Q: The target is a bacterial SRPBCC domain-containing protein.

Target sequence: MAEVATTREFTIRKRFAASRGALYRAWTEPARLTWFFNPDQPRPHEPIEVDLRVGGAWRLRMVIDEQTDYLTGGVYREIVPDRRLVFVWGAVGGWPDLTEGLGDAPVVTVDFDDAEGDGRDGDVADGGAVMTVTVTLPAHFGDADARRWLDYGIEGGWRDTVARLVPAADRQGRN

Starting minibinder sequence: EKSVLDILREESGYTEEEIEEALRRMEEALERGDEEGYKRVARRLLARLVELRGIGLVVFNYMHKRLLEEAREYIRRARR

Structure prediction before any mutation:
């Protein structure tokens, strides 16, 4: 029996007391993206870079040990301030390696919504938000390739990484 | 999810003897209370898998955590 080809994807939802804007800035400001680094590894000397425009990239170097590191990040496909980011996961010369193009790497979609749920939050002013991260494997991956990525724990890895996210400071009227 | 030790056995290019040697070094590190050495050996094992398979390292910390847990269980069972 042939089923409709199903894109392999998973979704991570996490509620924060912080605002949508604070969550968005945690992903888009170089000074804030440090939560993405491996927690047990030294920080790289290279700064985190963010070119926040469609076709631009965010990039950082992940350290494994004294002999091994790699470049990663994403190439932006969609940017809606305080609401949504879509990027192809990886970097040119990095991992996933985007040197040959953007079509063979997972796409990450990050949505930011106010935490209103069913609209029955009572009288407490919360100001919270929900972040939803969806990771989608390329639709043309065969079952073996998709299973290999899942077997390596791509979902668990993203869940652990996202769990480390630190919201940006909610603002104040700085001029 | 597939066991990380199974992934290493099947996809790393390491021989079983090399994997067992690494596990023995990890056991020795635990016996002397050298937690950083324990973590370092596990990390070195995984670096080979990354090199050969190009697996991205957003997930490396997760695989490392999993290998540390699996190796403790493996060592425990070997010691009773």
């Amino acid at each position: 029996m042939a089923e409709v080809a199903t894109t392999r994807e998973f979704t991570i939802r996490k509620r924060f007391a912080a605002s949508r804007g604070a969550l968005y800035r945690a992903w888009t400001e170089p000074a804030r993206l440090t939560w993405f680094f491996n927690p047990d590894q030294p920080r790289p000397h290279e700064p985190i870079e963010v070119d926040l425009r469609v076709g631009g990239a965010w990039r950082l170097r992940m350290v494994i040990d004294e002999q091994t590191d790699y470049l990663t990040g994403g190439v932006y496909r969609e940017i809606v301030p305080d609401r949504r980011l879509v990027f192809v996961w990886g970097a040119v010369g990095g991992w996933p390696d985007l040197t040959e193009g953007l079509g063979d790497a997972p796409v990450v979609t990050v949505d930011f919504d106010d935490a209103e749920g069913d609209g029955r939050d009572g009288d407490v002013a919360d100001g919270g938000a929900v972040m939803t991260v969806t990771v989608t494997l390329p639709a043309h991956f065969g079952d073996a390739d998709a299973r290999r990525w899942l077997d390596y724990g791509i979902e668990g890895g993203w869940r652990d990484t996202v769990a480390r996210l630190v919201p940006a400071a909610d603002r104040q009227g700085r001029n | 999810e597939k066991s990380v030790l199974d992934i290493l056995r099947e996809e790393s290019g390491y021989t079983e003897e090399e994997i067992e040697e690494a596990l023995r070094r990890m056991e020795e590190a635990l016996e002397r209370g050298d937690e950083e050495g324990y973590k370092r050996v596990a990390r070195r094992l995984l670096a080979r898998l990354v090199e050969l398979r190009g697996i991205g390292l957003v997930v490396f910390n997760y695989m490392h955590k999993r290998l540390l847990e699996e190796a403790r269980e493996y060592i425990r069972r070997a010691r009773r």

A: All structures and binding effects discussed here are predicted by computation, not measured in a laboratory.

Q: What does M63E do in the binder's fourth helix?

A: It is predicted to weaken binding greatly. Methionine makes only slight contact with target Y152, and the glutamate mutant cannot be placed reliably on the target. A charge may be costly in this spot, but there are no dependable contacts to confirm that. The starting design remains the current lead.

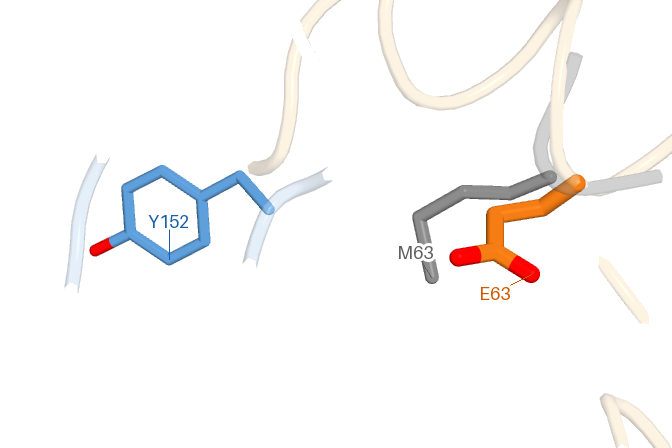
M63E beside target Y152, with the old side chain in gray, the new one in orange and target residues in blue. These views use one predicted model apiece and draw its polar contacts as dashes; a bond that most other predictions lack is treated as absent in the text.

Q: How does L49Y, in helix 3, fare?

A: This mutant underperforms badly in silico. Leucine has no consistent contact with the target, while tyrosine just grazes target Y152, and binder K2 loses its contact with target D151. The larger ring may disturb its surroundings while adding little to the interface.

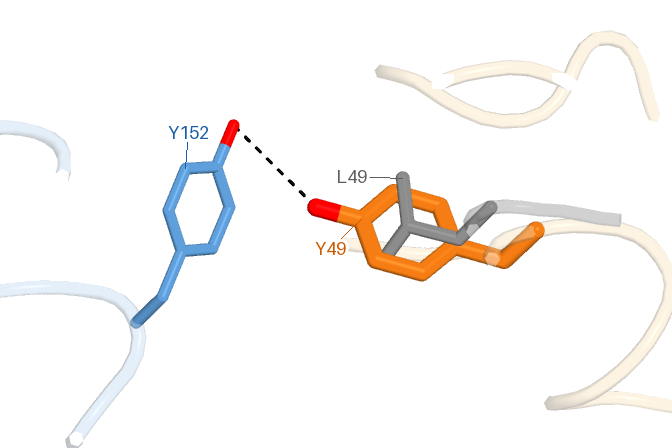
L49Y shown with target Y152.

Q: What about V58L in helix 4?

A: The calculation strongly disfavors it. Valine nestles against the target's aromatic F36, W89 and W158. Leucine keeps the first two and a backbone hydrogen bond to target Y70, but trades W158 for target G157. Binder R43 also loses its hydrogen bond to the backbone of target I64. The longer side chain probably fits this aromatic pocket less well.

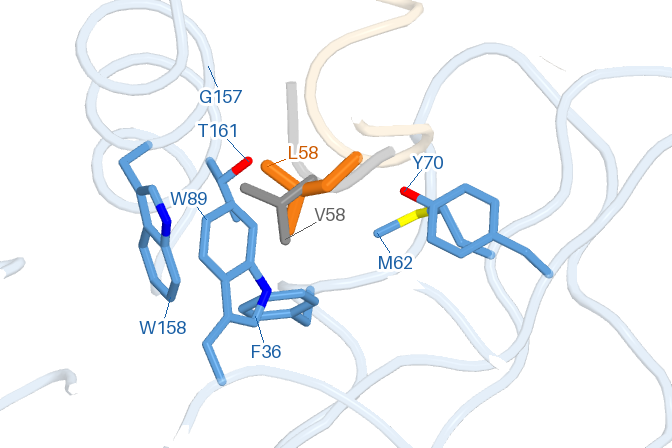
V58L among target F36, M62, Y70, W89, G157, W158 and T161.

Q: And Y62R, one turn along that helix?

A: It is predicted to diminish binding. Tyrosine lies across target G153, G156 and G157, whereas arginine gives up G153 and forms a salt bridge with target D160. Glycines leave the backbone exposed, and a flat ring plausibly covers that surface better than a flexible, charged chain.

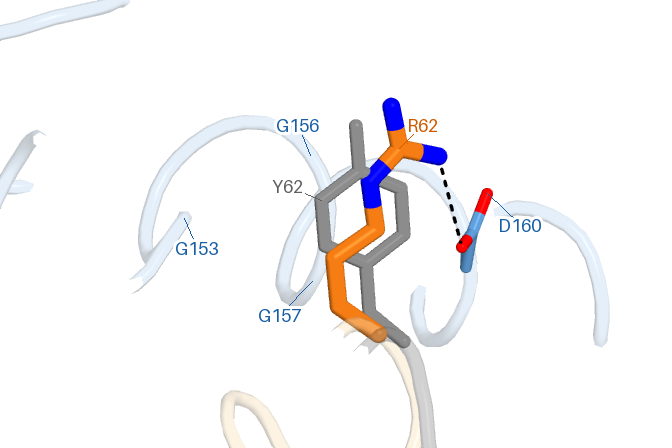
Y62R with target G153, G156, G157 and D160.

Q: What happens with F60Y, also in helix 4?

A: It is predicted to strengthen binding greatly, and this mutant becomes the current lead. Phenylalanine contacts target I64, and tyrosine reaches target M62 as well. Binder K39 gains a salt bridge with target D40, and binder R43 engages that residue's backbone and target P42, although binder E11 loses its salt bridge with target R148. The new hydroxyl has no evident hydrogen-bond partner, so the benefit may come from better seating of the ring and the neighboring helix.

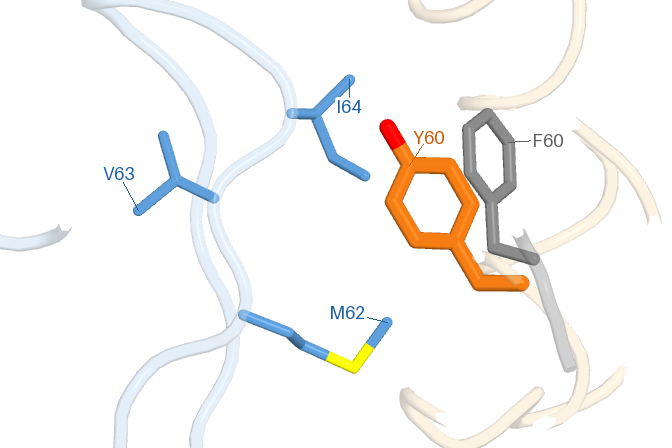
F60Y next to target M62, V63 and I64.

Q: How does the adjacent mutation V59F compare?

A: It is predicted to be very damaging. In the current lead, valine touches target W89, W149, Y152 and I154. Phenylalanine exchanges the first two for target W95 and G153, the binder shifts, and its new contacts with target D40 and P42 disappear. The ring seems too bulky for the space valine occupies.

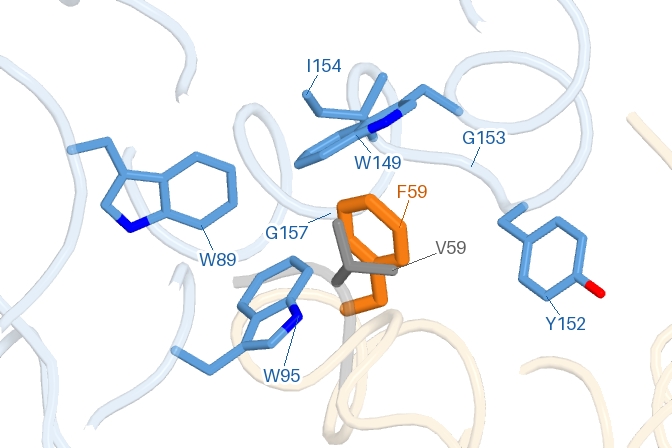
V59F amid target W89, W95, W149, Y152, G153 and I154.

Q: What does G54V do in the loop before helix 4?

A: Predicted binding weakens sharply. Glycine only brushes target W95 and P96, while valine leans on target Y152. The binder moves, gaining contacts through its V50 but losing those with target D40 and P42. This loop may need glycine's small size or backbone freedom.

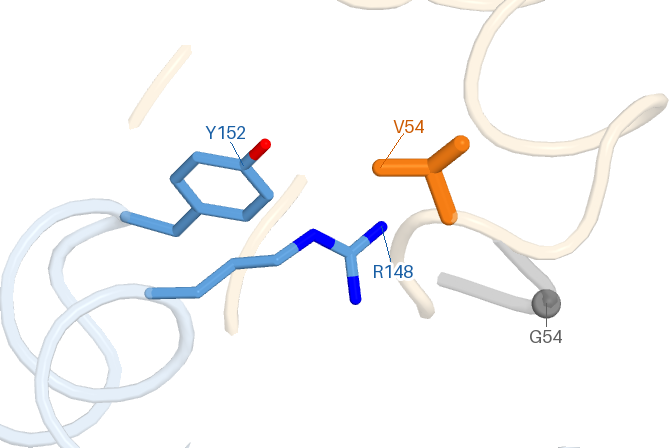
G54V with target R148 and Y152, the old binder overlaid on the new pose.

Q: What is the result of V58P?

A: The mutant outperforms the current lead in silico and replaces it, carrying F60Y along. Proline meets the same target residues as valine: F36, W89, G157, W158 and T161. Binder L57 gains contact with target F37, while binder K39 loses its salt bridge with target D40. Those changes alone hardly explain the gain. Proline is often comfortable near the start of a helix, and its compact ring may steady helix 4 while filling the pocket.

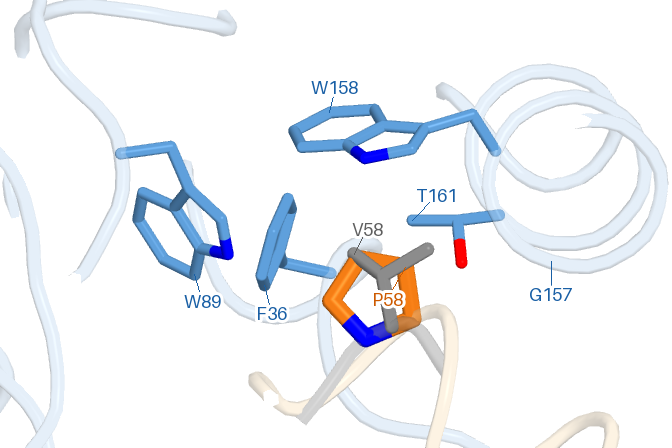
V58P surrounded by target F36, W89, G157, W158 and T161.

Q: Over in helix 1, what about I7R?

A: It is heavily disfavored by the calculation. Both side chains contact target Y152, and arginine adds a hydrogen bond to the backbone of target D151. However, binder K2, P58 and H64 lose interactions with target D151, T161 and Q41, respectively. A nonpolar neighbor probably suits the target's tyrosine ring better, and the extra bond does not appear to offset the losses.

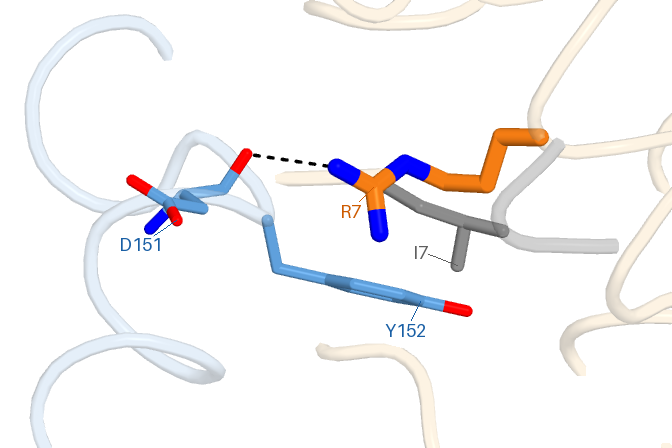
I7R alongside target D151 and Y152.

Q: How does the loop mutation I55S turn out?

A: It is predicted to diminish binding severely. Isoleucine rests against target Y152, but serine leaves it and merely skims target W95. The binder changes position, and its E51 loses a hydrogen bond to target Y70. A small polar side chain presumably cannot replace isoleucine's hydrophobic support.

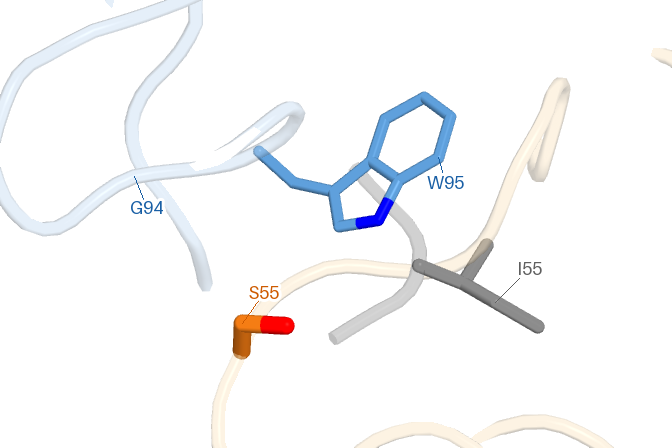
I55S with target G94 and W95, the old binder superimposed on the new pose.

Q: What does P58T do?

A: It underperforms by a wide margin in silico. Threonine retains proline's contacts with target W89, G157 and W158 but loses target F36 and T161, and the binder shifts. Since threonine is close to valine in size, its hydroxyl is a likely liability in this aromatic pocket, perhaps together with the loss of proline's rigidity.

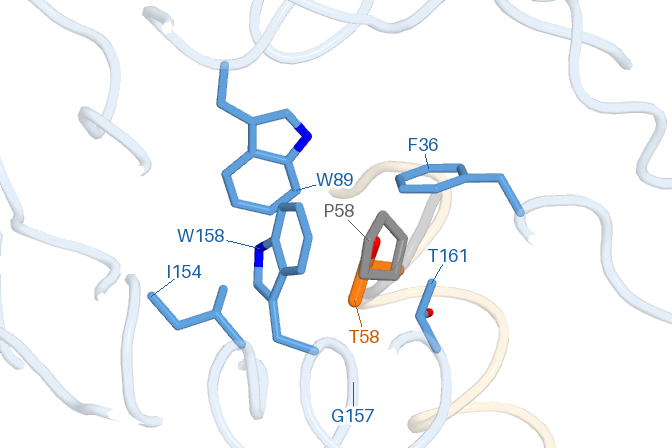
P58T among target F36, W89, I154, G157, W158 and T161.

Q: And the charge reversal E1K, at the binder's N-terminus?

A: It is predicted to be tolerated, with essentially no change, and the current lead stays. Glutamate grazes target G153, and lysine has no lasting partner. Binder E11 regains its salt bridge with target R148, without evident benefit.

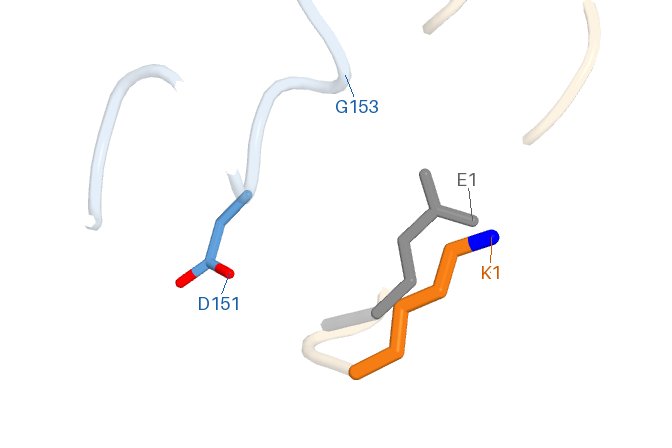
E1K shown with target D151 and G153.

Q: What comes of R66Y in helix 4?

A: The calculation disfavors it strongly. Arginine donates hydrogen bonds to the backbone of target D151 and Y152, whereas tyrosine finds no stable contact. The binder moves, and its K2, R43 and E51 each lose an interaction. Arginine's reach toward backbone carbonyls probably helps hold the binder in place.

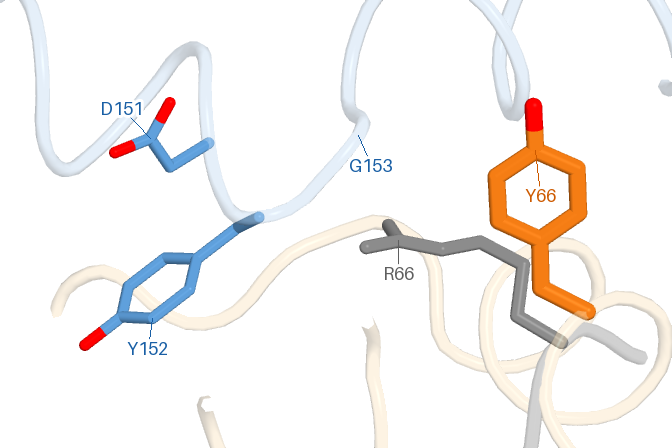
R66Y with target D151, Y152 and G153.

Q: How about E1V?

A: Predicted binding is about the same, so the mutation is not kept. Glutamate's faint contact with target G153 goes, and valine makes no steady one. With acidic, basic and nonpolar residues faring alike, this position appears to contribute little.

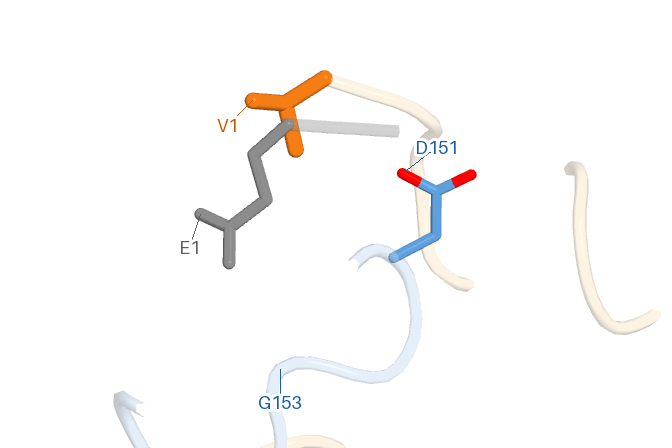
E1V shown with target D151 and G153.

Q: What is the effect of Y60I?

A: It is predicted to weaken binding. Tyrosine spans target M62 and I64, but isoleucine reaches only M62. Binder L57 loses target F37, and binder R53 and H64 lose hydrogen bonds, although binder K39 recovers its salt bridge with target D40. An aromatic ring seems better shaped to cover this hydrophobic patch.

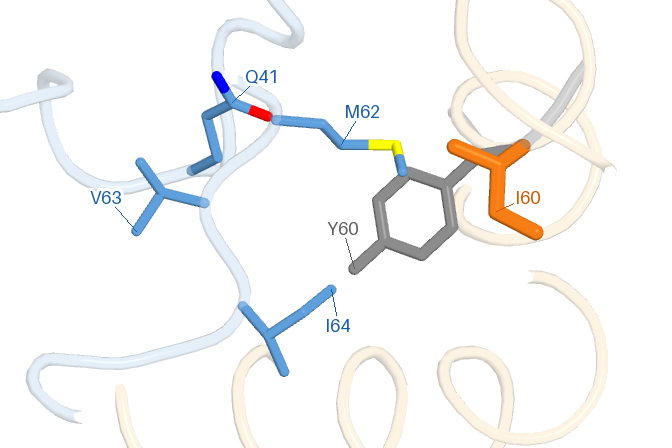
Y60I beside target Q41, M62, V63 and I64.

Q: What happens with E11D in helix 1?

A: It is neutral in silico and is not carried forward. Both acids touch and hydrogen-bond to target Y152. Aspartate turns glutamate's contact with target R148 into a salt bridge, while binder R53 loses its hydrogen bond to target Y152. These changes may roughly cancel.

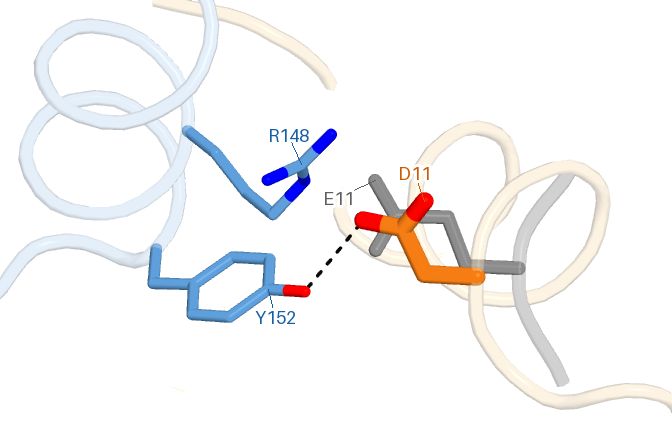
E11D with target R148 and Y152.

Q: How does P58M fare?

A: This mutation is predicted to be highly damaging. Of proline's target partners, methionine keeps only W89, and it reaches target W95 instead of the rest. The binder is displaced, and its V50 and E51 lose interactions with target Y70. As with leucine, a longer side chain apparently cannot sit the same way in the pocket.

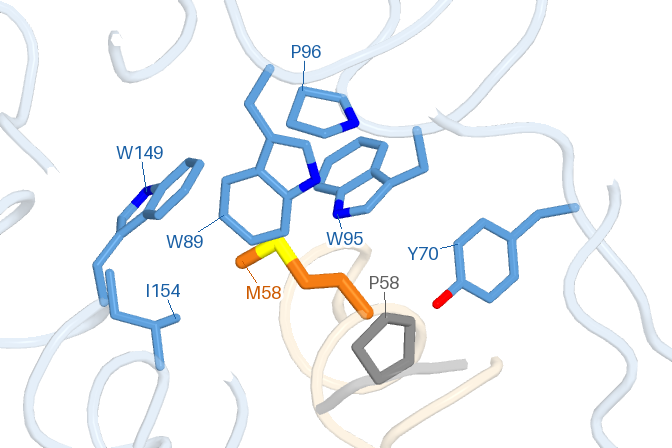
P58M with target Y70, W89, W95, P96, W149 and I154, the old binder overlaid on the new pose.

Q: And A47V, in helix 3?

A: It is predicted to be tolerated with no real gain, leaving the current lead unchanged. Alanine and valine both touch target I64, and binder E11 picks up the salt bridge with target R148. There seems to be room here for a little more bulk.

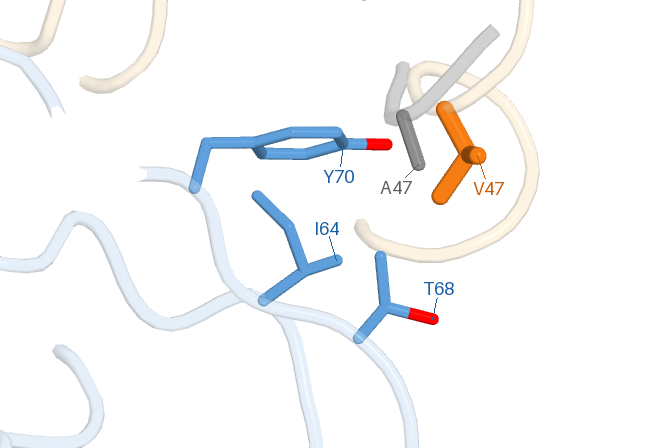
A47V near target I64, T68 and Y70.

Q: Which design comes out best overall?

A: The one combining F60Y and V58P, which far outperforms the starting design in silico and has a confidently predicted interface.

Its sequence: EKSVLDILREESGYTEEEIEEALRRMEEALERGDEEGYKRVARRLLARLVELRGIGLPVYNYMHKRLLEEAREYIRRARR

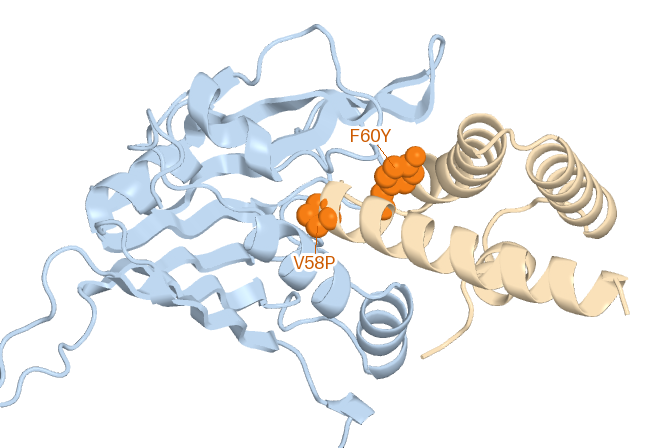
The whole complex, with the target in pale blue, the binder in pale orange and the side chains from V58P and F60Y as orange spheres.

Q: What does this target want from a binder?

A: The predictions favor a close fit along binder helix 4. Position 58 calls for a compact, nonpolar residue against target F36, W89 and W158, with proline the best of those tried. Valine suits position 59, tyrosine at 60 covers target M62 and I64, and tyrosine at 62 lies over the target's glycine-rich surface.

Around target Y152, they favor the binder's hydrophobic I7, I55 and M63, with glycine at 54 in the loop and arginine at 66 bonding to the target backbone. Binder position 1 is permissive, 11 accepts either acid, and 47 takes alanine or valine.

The calculations argue against longer or polar side chains at binder position 58, added bulk at 49, 54 or 59, a small polar residue at 55, and charge at 7, 62 or 63. New salt bridges appear in favored, neutral and disfavored mutants alike, so shape and hydrophobic fit look like better guides to predicted binding.